# Designing a minibinder against a NifU N-terminal domain protein

An arginine stood out in the target site, its positive side chain meeting acidic groups of the starting binder beside a stretch of nonpolar surface. The target was the NIF system FeS cluster assembly NifU N-terminal domain-containing protein from Pseudomonadota, possibly one domain of it.

Target sequence: MAMALDQLYQQLILEHNRSPRNYGPLPGATHSARGFDALCGDDLLFELQVEDNRIMAAAFSGEACAVTKACASMLTEWLPGRDRADIERGLSDFDQVLEGGAAPEPDFLGAFAQLGALAAFPSRQRNARLPWRCALDALDA

Starting minibinder of 94 residues: MNEKQLKFKDLVENESPELHFDLWLAVELGDRESLRQLIRAAKRLGLSVEEAIEVMREVAPLFYPEDEREEFERDMANARKKAYEMWDKVSANQ

All structures and binding outcomes were computed, not measured. Each candidate was made from the best design so far, the incumbent, and compared with it. Mutations were always in the binder.

## Tyrosine in place of Glu28

Glu28, in the binder's second helix, formed a salt bridge with target Arg18. With tyrosine there, predicted affinity was essentially unchanged, and the starting design remained the incumbent. The ring rested against Arg18, perhaps making up for the lost charge pair.

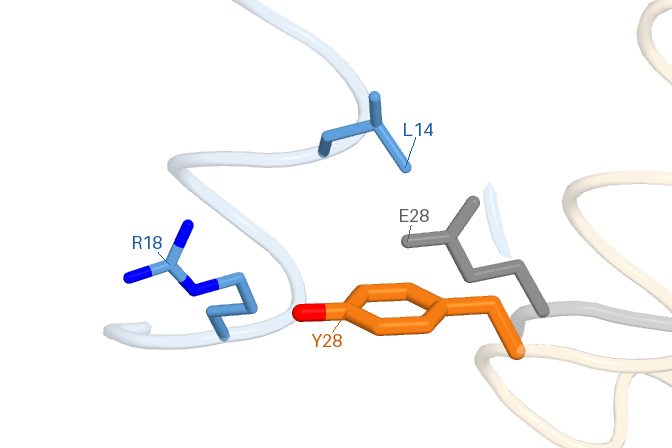
Tyrosine (orange) in place of Glu28 (gray), with target Leu14 and Arg18 in blue. Each close-up shows one of several predicted models, with close polar atoms joined by dashes; the text goes by what most predictions agree on, which may be fewer bonds.

## Phenylalanine in place of Trp24

Trp24, also in helix 2, lay against target Gln10 and Leu14. Phenylalanine was predicted to be advantageous, and this candidate became the incumbent. The smaller ring kept the same partners, so the contacts alone did not explain the gain.

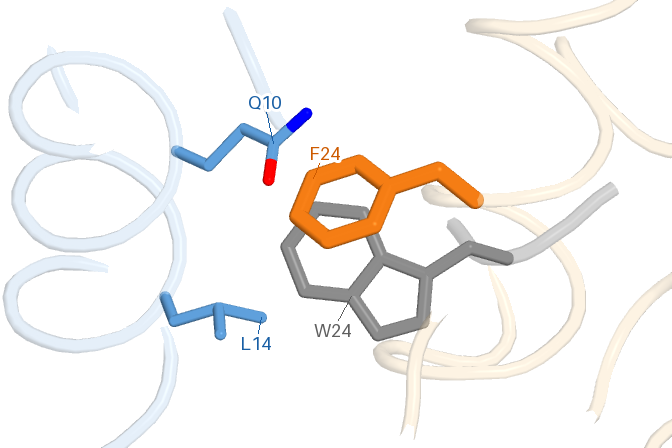
Phenylalanine in place of Trp24, with target Gln10 and Leu14.

## Tyrosine in place of Asp31

From the loop between helices 2 and 3, Asp31 touched target Ala66, hydrogen-bonded to its backbone and formed a salt bridge with target Arg124. With tyrosine, predicted affinity fell steeply, and aspartate stayed. No reliable bound arrangement emerged. A bulky neutral ring probably could not replace a compact carboxylate's polar bonds.

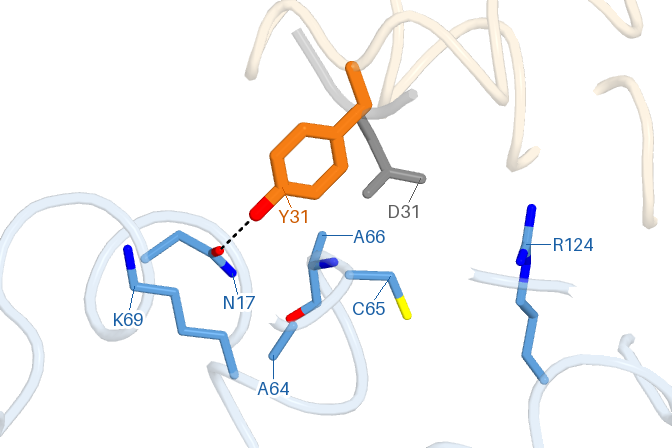
Tyrosine in place of Asp31, with target residues including Cys65, Ala66 and Arg124.

## Lysine in place of Glu28 and glycine in place of Glu66

In the incumbent, Glu28 touched target Leu14 and held target Arg18 through a salt bridge and a backbone hydrogen bond. Binder Glu66, in a loop, had no consistent target contact. The modelled interface improved, and both mutations were carried forward.

Lys28 kept the Leu14 contact and the backbone bond but brought a positive charge near Arg18, normally a repulsive arrangement. Gly66 likewise made no lasting contact. The contacts did not explain the gain, and neither mutation could be credited alone.

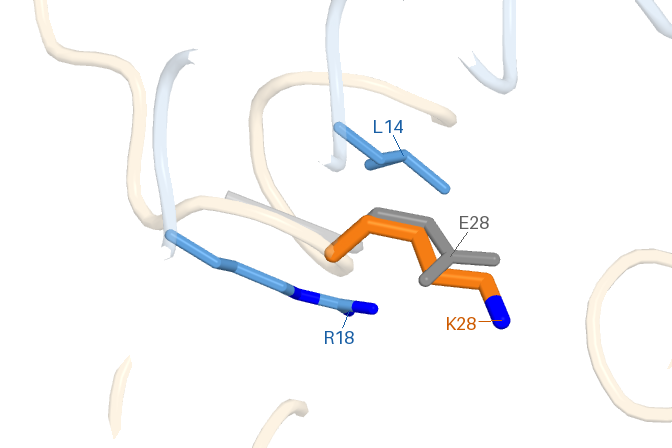
Lysine in place of Glu28, with target Leu14 and Arg18.

## Tyrosine in place of Ser34

Ser34, in helix 3, hydrogen-bonded to target Arg124. Predicted binding was much weaker with tyrosine, and the incumbent stood. The ring reached target Cys65, Ala66 and Arg124, but the hydrogen bond disappeared, and binder Asp31 lost its salt bridge and its packing against Ala66. The larger residue appeared to crowd the aspartate.

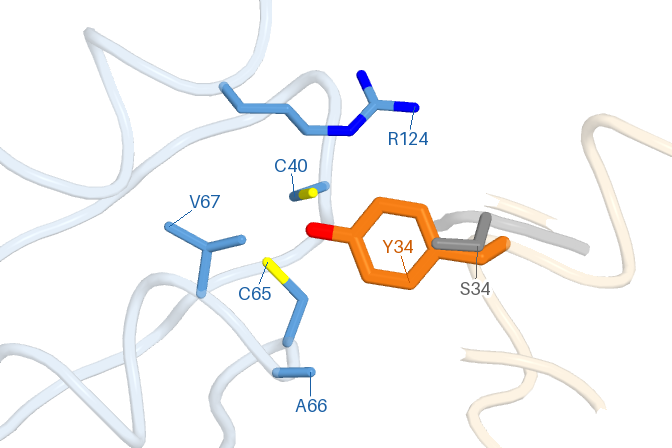
Tyrosine in place of Ser34, with target residues including Cys65, Ala66 and Arg124.

## Tyrosine in place of Glu33

Glu33, in helix 3, touched Cys40 in a target loop. Predicted affinity rose with tyrosine, giving a new incumbent. The ring lay against target Leu39, Cys40 and Arg124, while binder Glu71 gained a salt bridge with target Arg18. A broad aromatic face probably covered this patch better than glutamate had.

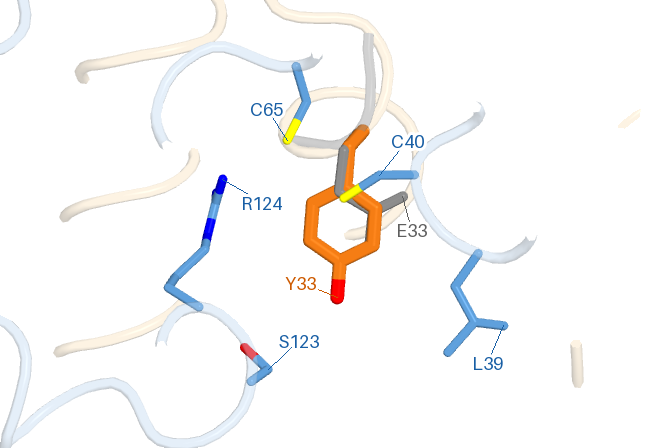
Tyrosine in place of Glu33, with target residues including Leu39, Cys40 and Arg124.

## Tyrosine in place of Lys28

Lys28 touched target Leu14 and made a backbone hydrogen bond to target Arg18, despite their like charges. The modelled interface deteriorated sharply with tyrosine, so lysine stayed. Tyr28 kept only Leu14. Binder Phe21 lost target Ile13 and Leu118, and binder Leu25 lost target Ala66.

Tyrosine had been tolerated here in the starting design, which lacked that backbone bond. Its cost may therefore have depended on how the helix was now seated.

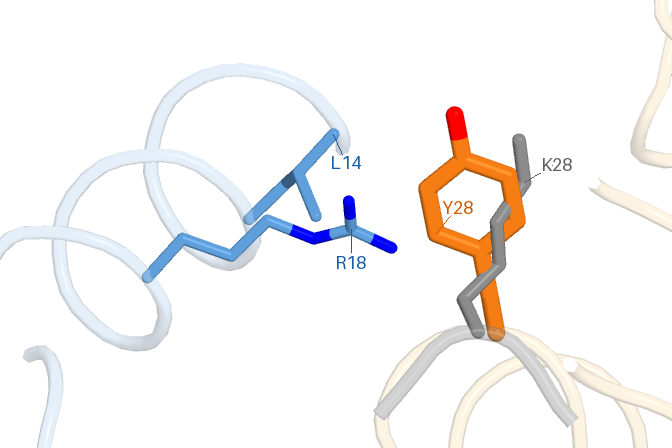
Tyrosine in place of Lys28, with target Leu14 and Arg18.

## Tyrosine in place of Phe24 and valine in place of Leu25

In helix 2, Phe24 met target Gln10 and Leu14, while Leu25 rested on target Ala66. Together the mutations were predicted to be severely damaging, and neither was kept.

Tyr24 retained its partners and added target Leu5, whereas Val25 left Ala66 and only grazed target Arg124. Binder Phe21 exchanged target Leu118 for Leu5. The shorter valine may have left a gap, but its effect could not be separated from that of the new hydroxyl.

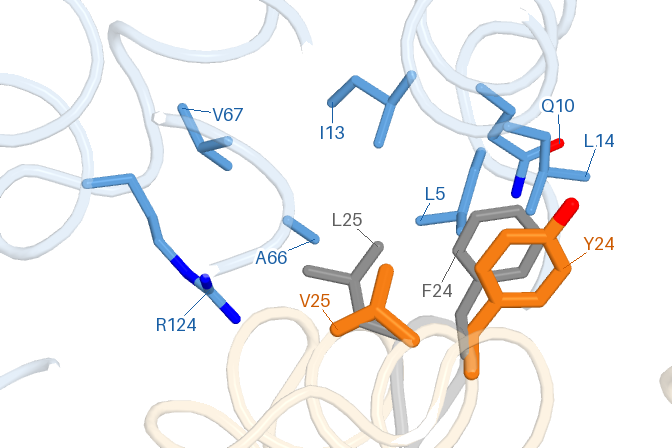
Tyrosine in place of Phe24 and valine in place of Leu25, with target residues including Leu5, Gln10, Leu14 and Ala66.

## Methionine in place of Glu18 and glutamate in place of Tyr33

Binder Glu18, in helix 2, leaned on target Phe121, and Tyr33 covered target Leu39, Cys40 and Arg124. Predicted affinity fell far below that of the incumbent, which was retained.

Met18 still met Phe121, but Glu33 reached only Cys40. Binder Phe21 lost target Leu118, and binder Lys28 lost its backbone bond. Undoing the earlier gain at position 33 plausibly contributed, although methionine's share remained unknown.

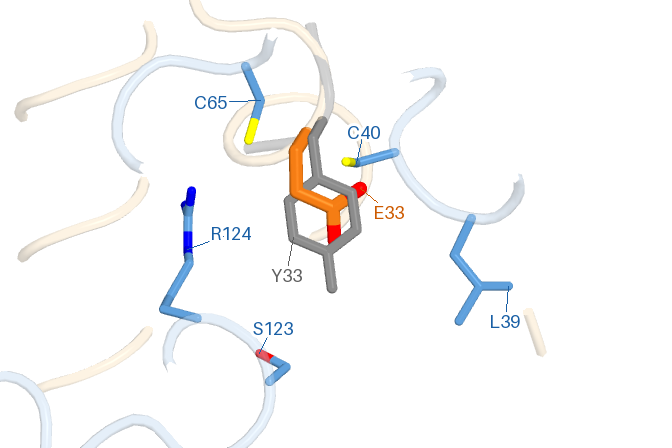
Glutamate in place of Tyr33, with target residues including Leu39, Cys40 and Arg124.

## Methionine in place of Asp31

The loop residue Asp31 linked the backbone of target Ala66 with the charge of target Arg124. Methionine made predicted binding much weaker and was discarded. It touched target Cys65 and Ala66 but formed neither polar bond. Together with the tyrosine result, this suggested that the position depended on its carboxylate.

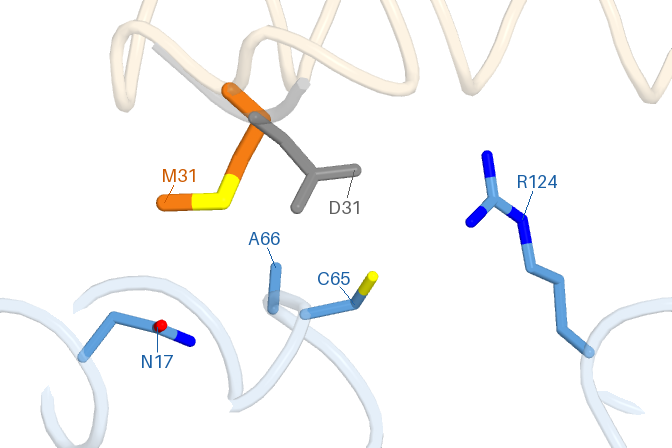
Methionine in place of Asp31, with target Asn17, Cys65, Ala66 and Arg124.

## Asparagine in place of Gln37

Gln37, in helix 3, had no persistent partner on the target. Asparagine was predicted to be tolerated, with no clear gain, and the incumbent stayed. The shorter amide merely brushed target Arg124, as might be expected at the edge of an interface.

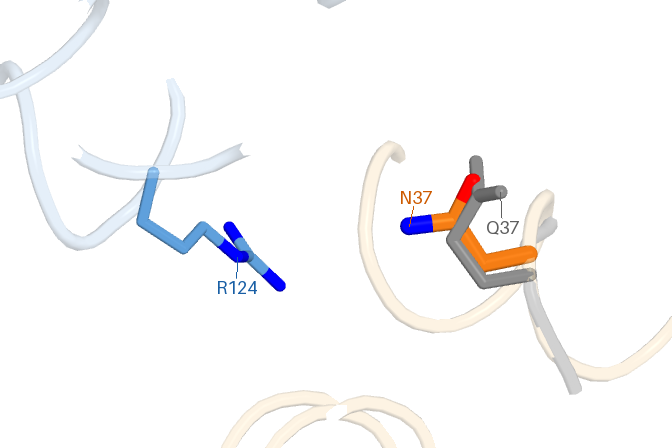
Asparagine in place of Gln37, with target Arg124.

## Isoleucine in place of Tyr33

Tyr33 spanned target Leu39, Cys40 and Arg124. With isoleucine the modelled interface deteriorated greatly, so tyrosine remained. Ile33 met only target Cys40 and Cys65, and binder Phe21 lost target Ile13 and Leu118. Nonpolar character alone was apparently insufficient: like glutamate, isoleucine failed to reach Leu39.

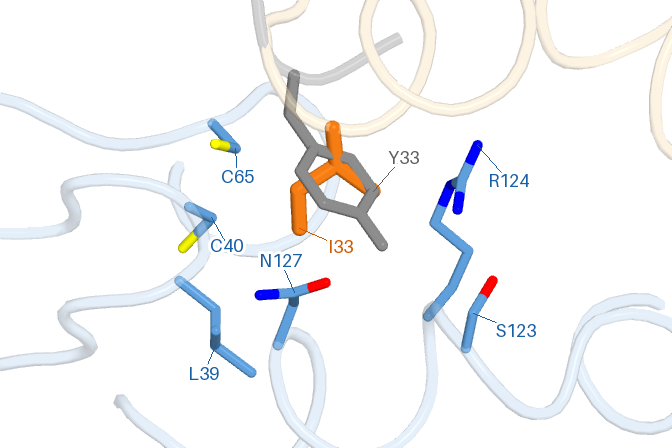
Isoleucine in place of Tyr33, with target residues including Leu39, Cys40, Cys65 and Arg124.

## Phenylalanine in place of Leu29

Leu29, late in helix 2, sat against target Leu14 and Asn17. Phenylalanine brought a large fall in predicted affinity and was not kept. The ring added target Ile13 and Ala66 to those partners, but binder Phe21 lost Ile13, and binder Phe24 and Lys28 lost Leu14. It seemed to gain contacts at its neighbours' expense.

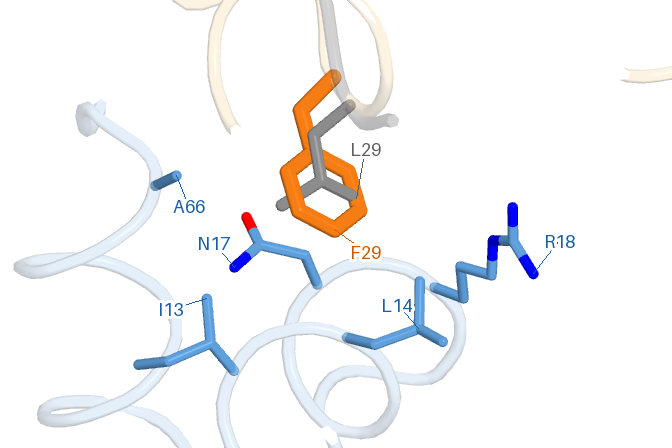
Phenylalanine in place of Leu29, with target residues including Ile13, Leu14, Asn17 and Ala66.

## Tyrosine in place of Leu29

The same leucine, beside target Leu14 and Asn17, was next changed to tyrosine. Predicted binding was far weaker, leaving the incumbent unchanged. Tyr29 kept only Leu14, binder Lys28 lost that residue, and binder Phe21 lost target Ile13 and Leu118. Both aromatic replacements suggested too little room for a ring.

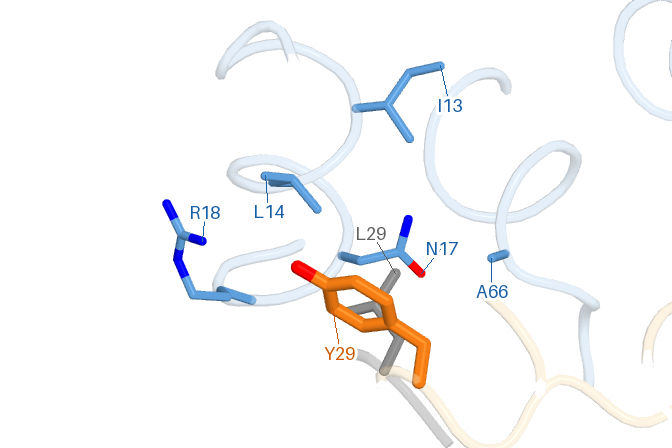
Tyrosine in place of Leu29, with target residues including Ile13, Leu14 and Asn17.

## Isoleucine in place of Lys28

Lys28 lay along target Leu14, its backbone bonded to target Arg18. Isoleucine was predicted to be highly damaging and was dropped. It kept Leu14, but the backbone bond vanished, as did the salt bridge from binder Glu71 to Arg18. Binder His20, Phe24 and Phe63 now touched target Leu5, hinting at a shifted fit. As when tyrosine replaced lysine, a looser hold on Arg18 may have mattered.

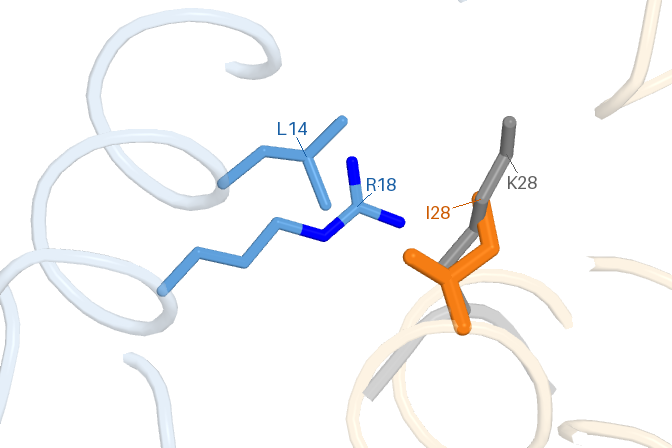
Isoleucine in place of Lys28, with target Leu14 and Arg18.

## Isoleucine in place of Leu25

Leu25 extended from helix 2 to target Ala66. Predicted affinity fell with isoleucine, and leucine was retained. Ile25 only skimmed target Ile13 and Ala66, and binder Phe21 lost target Leu118. Isoleucine, like valine, branches close to the backbone, a shape that probably filled this space less well.

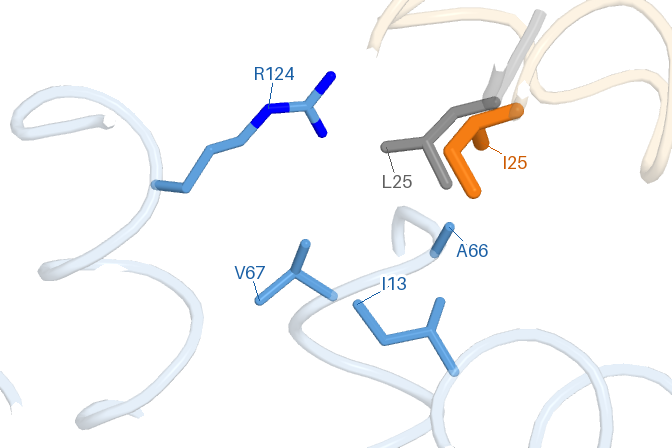
Isoleucine in place of Leu25, with target Ile13, Ala66, Val67 and Arg124.

## The final design and what the target favored

The best design was the sixth candidate, carrying phenylalanine in place of Trp24, lysine in place of Glu28, tyrosine in place of Glu33 and glycine in place of Glu66. Its predicted binding was far stronger than that of the starting design, and its interface was modelled with confidence.

Final sequence: MNEKQLKFKDLVENESPELHFDLFLAVKLGDRYSLRQLIRAAKRLGLSVEEAIEVMREVAPLFYPGDEREEFERDMANARKKAYEMWDKVSANQ

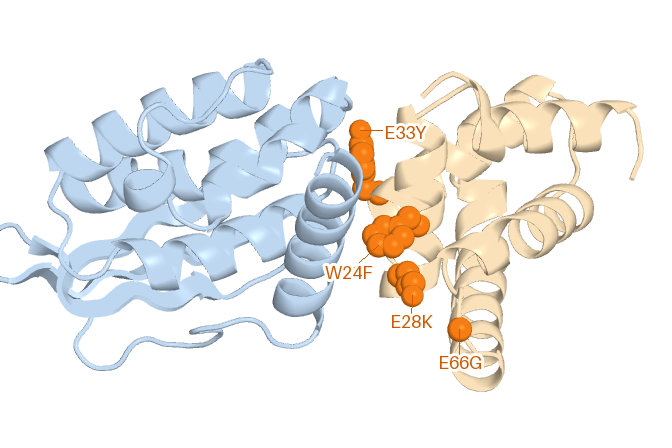
The final complex, with the target pale blue, the binder pale orange and side chains that differ from the start as orange spheres.

The predictions favored a closely fitted nonpolar face on binder helix 2. Phe21, never mutated, lay among target Tyr9, Ile13, Val67, Leu118 and Phe121, and many poorer candidates disturbed it. Phenylalanine was preferred to tryptophan at binder position 24, and leucine suited positions 25 and 29. Lysine fared better at 28 than tyrosine or isoleucine, although its advantage over glutamate was never isolated.

Around target Arg124, the models favored compact polar residues on the binder, aspartate at 31 and serine at 34, alongside the untested salt bridge from binder Asp22. Tyrosine at 33 extended this patch to target Leu39 and Cys40. The predictions argued against rings at binder positions 29, 31 and 34, branching near the backbone at 25 and 28, and removal of either the carboxylate at 31 or the ring at 33.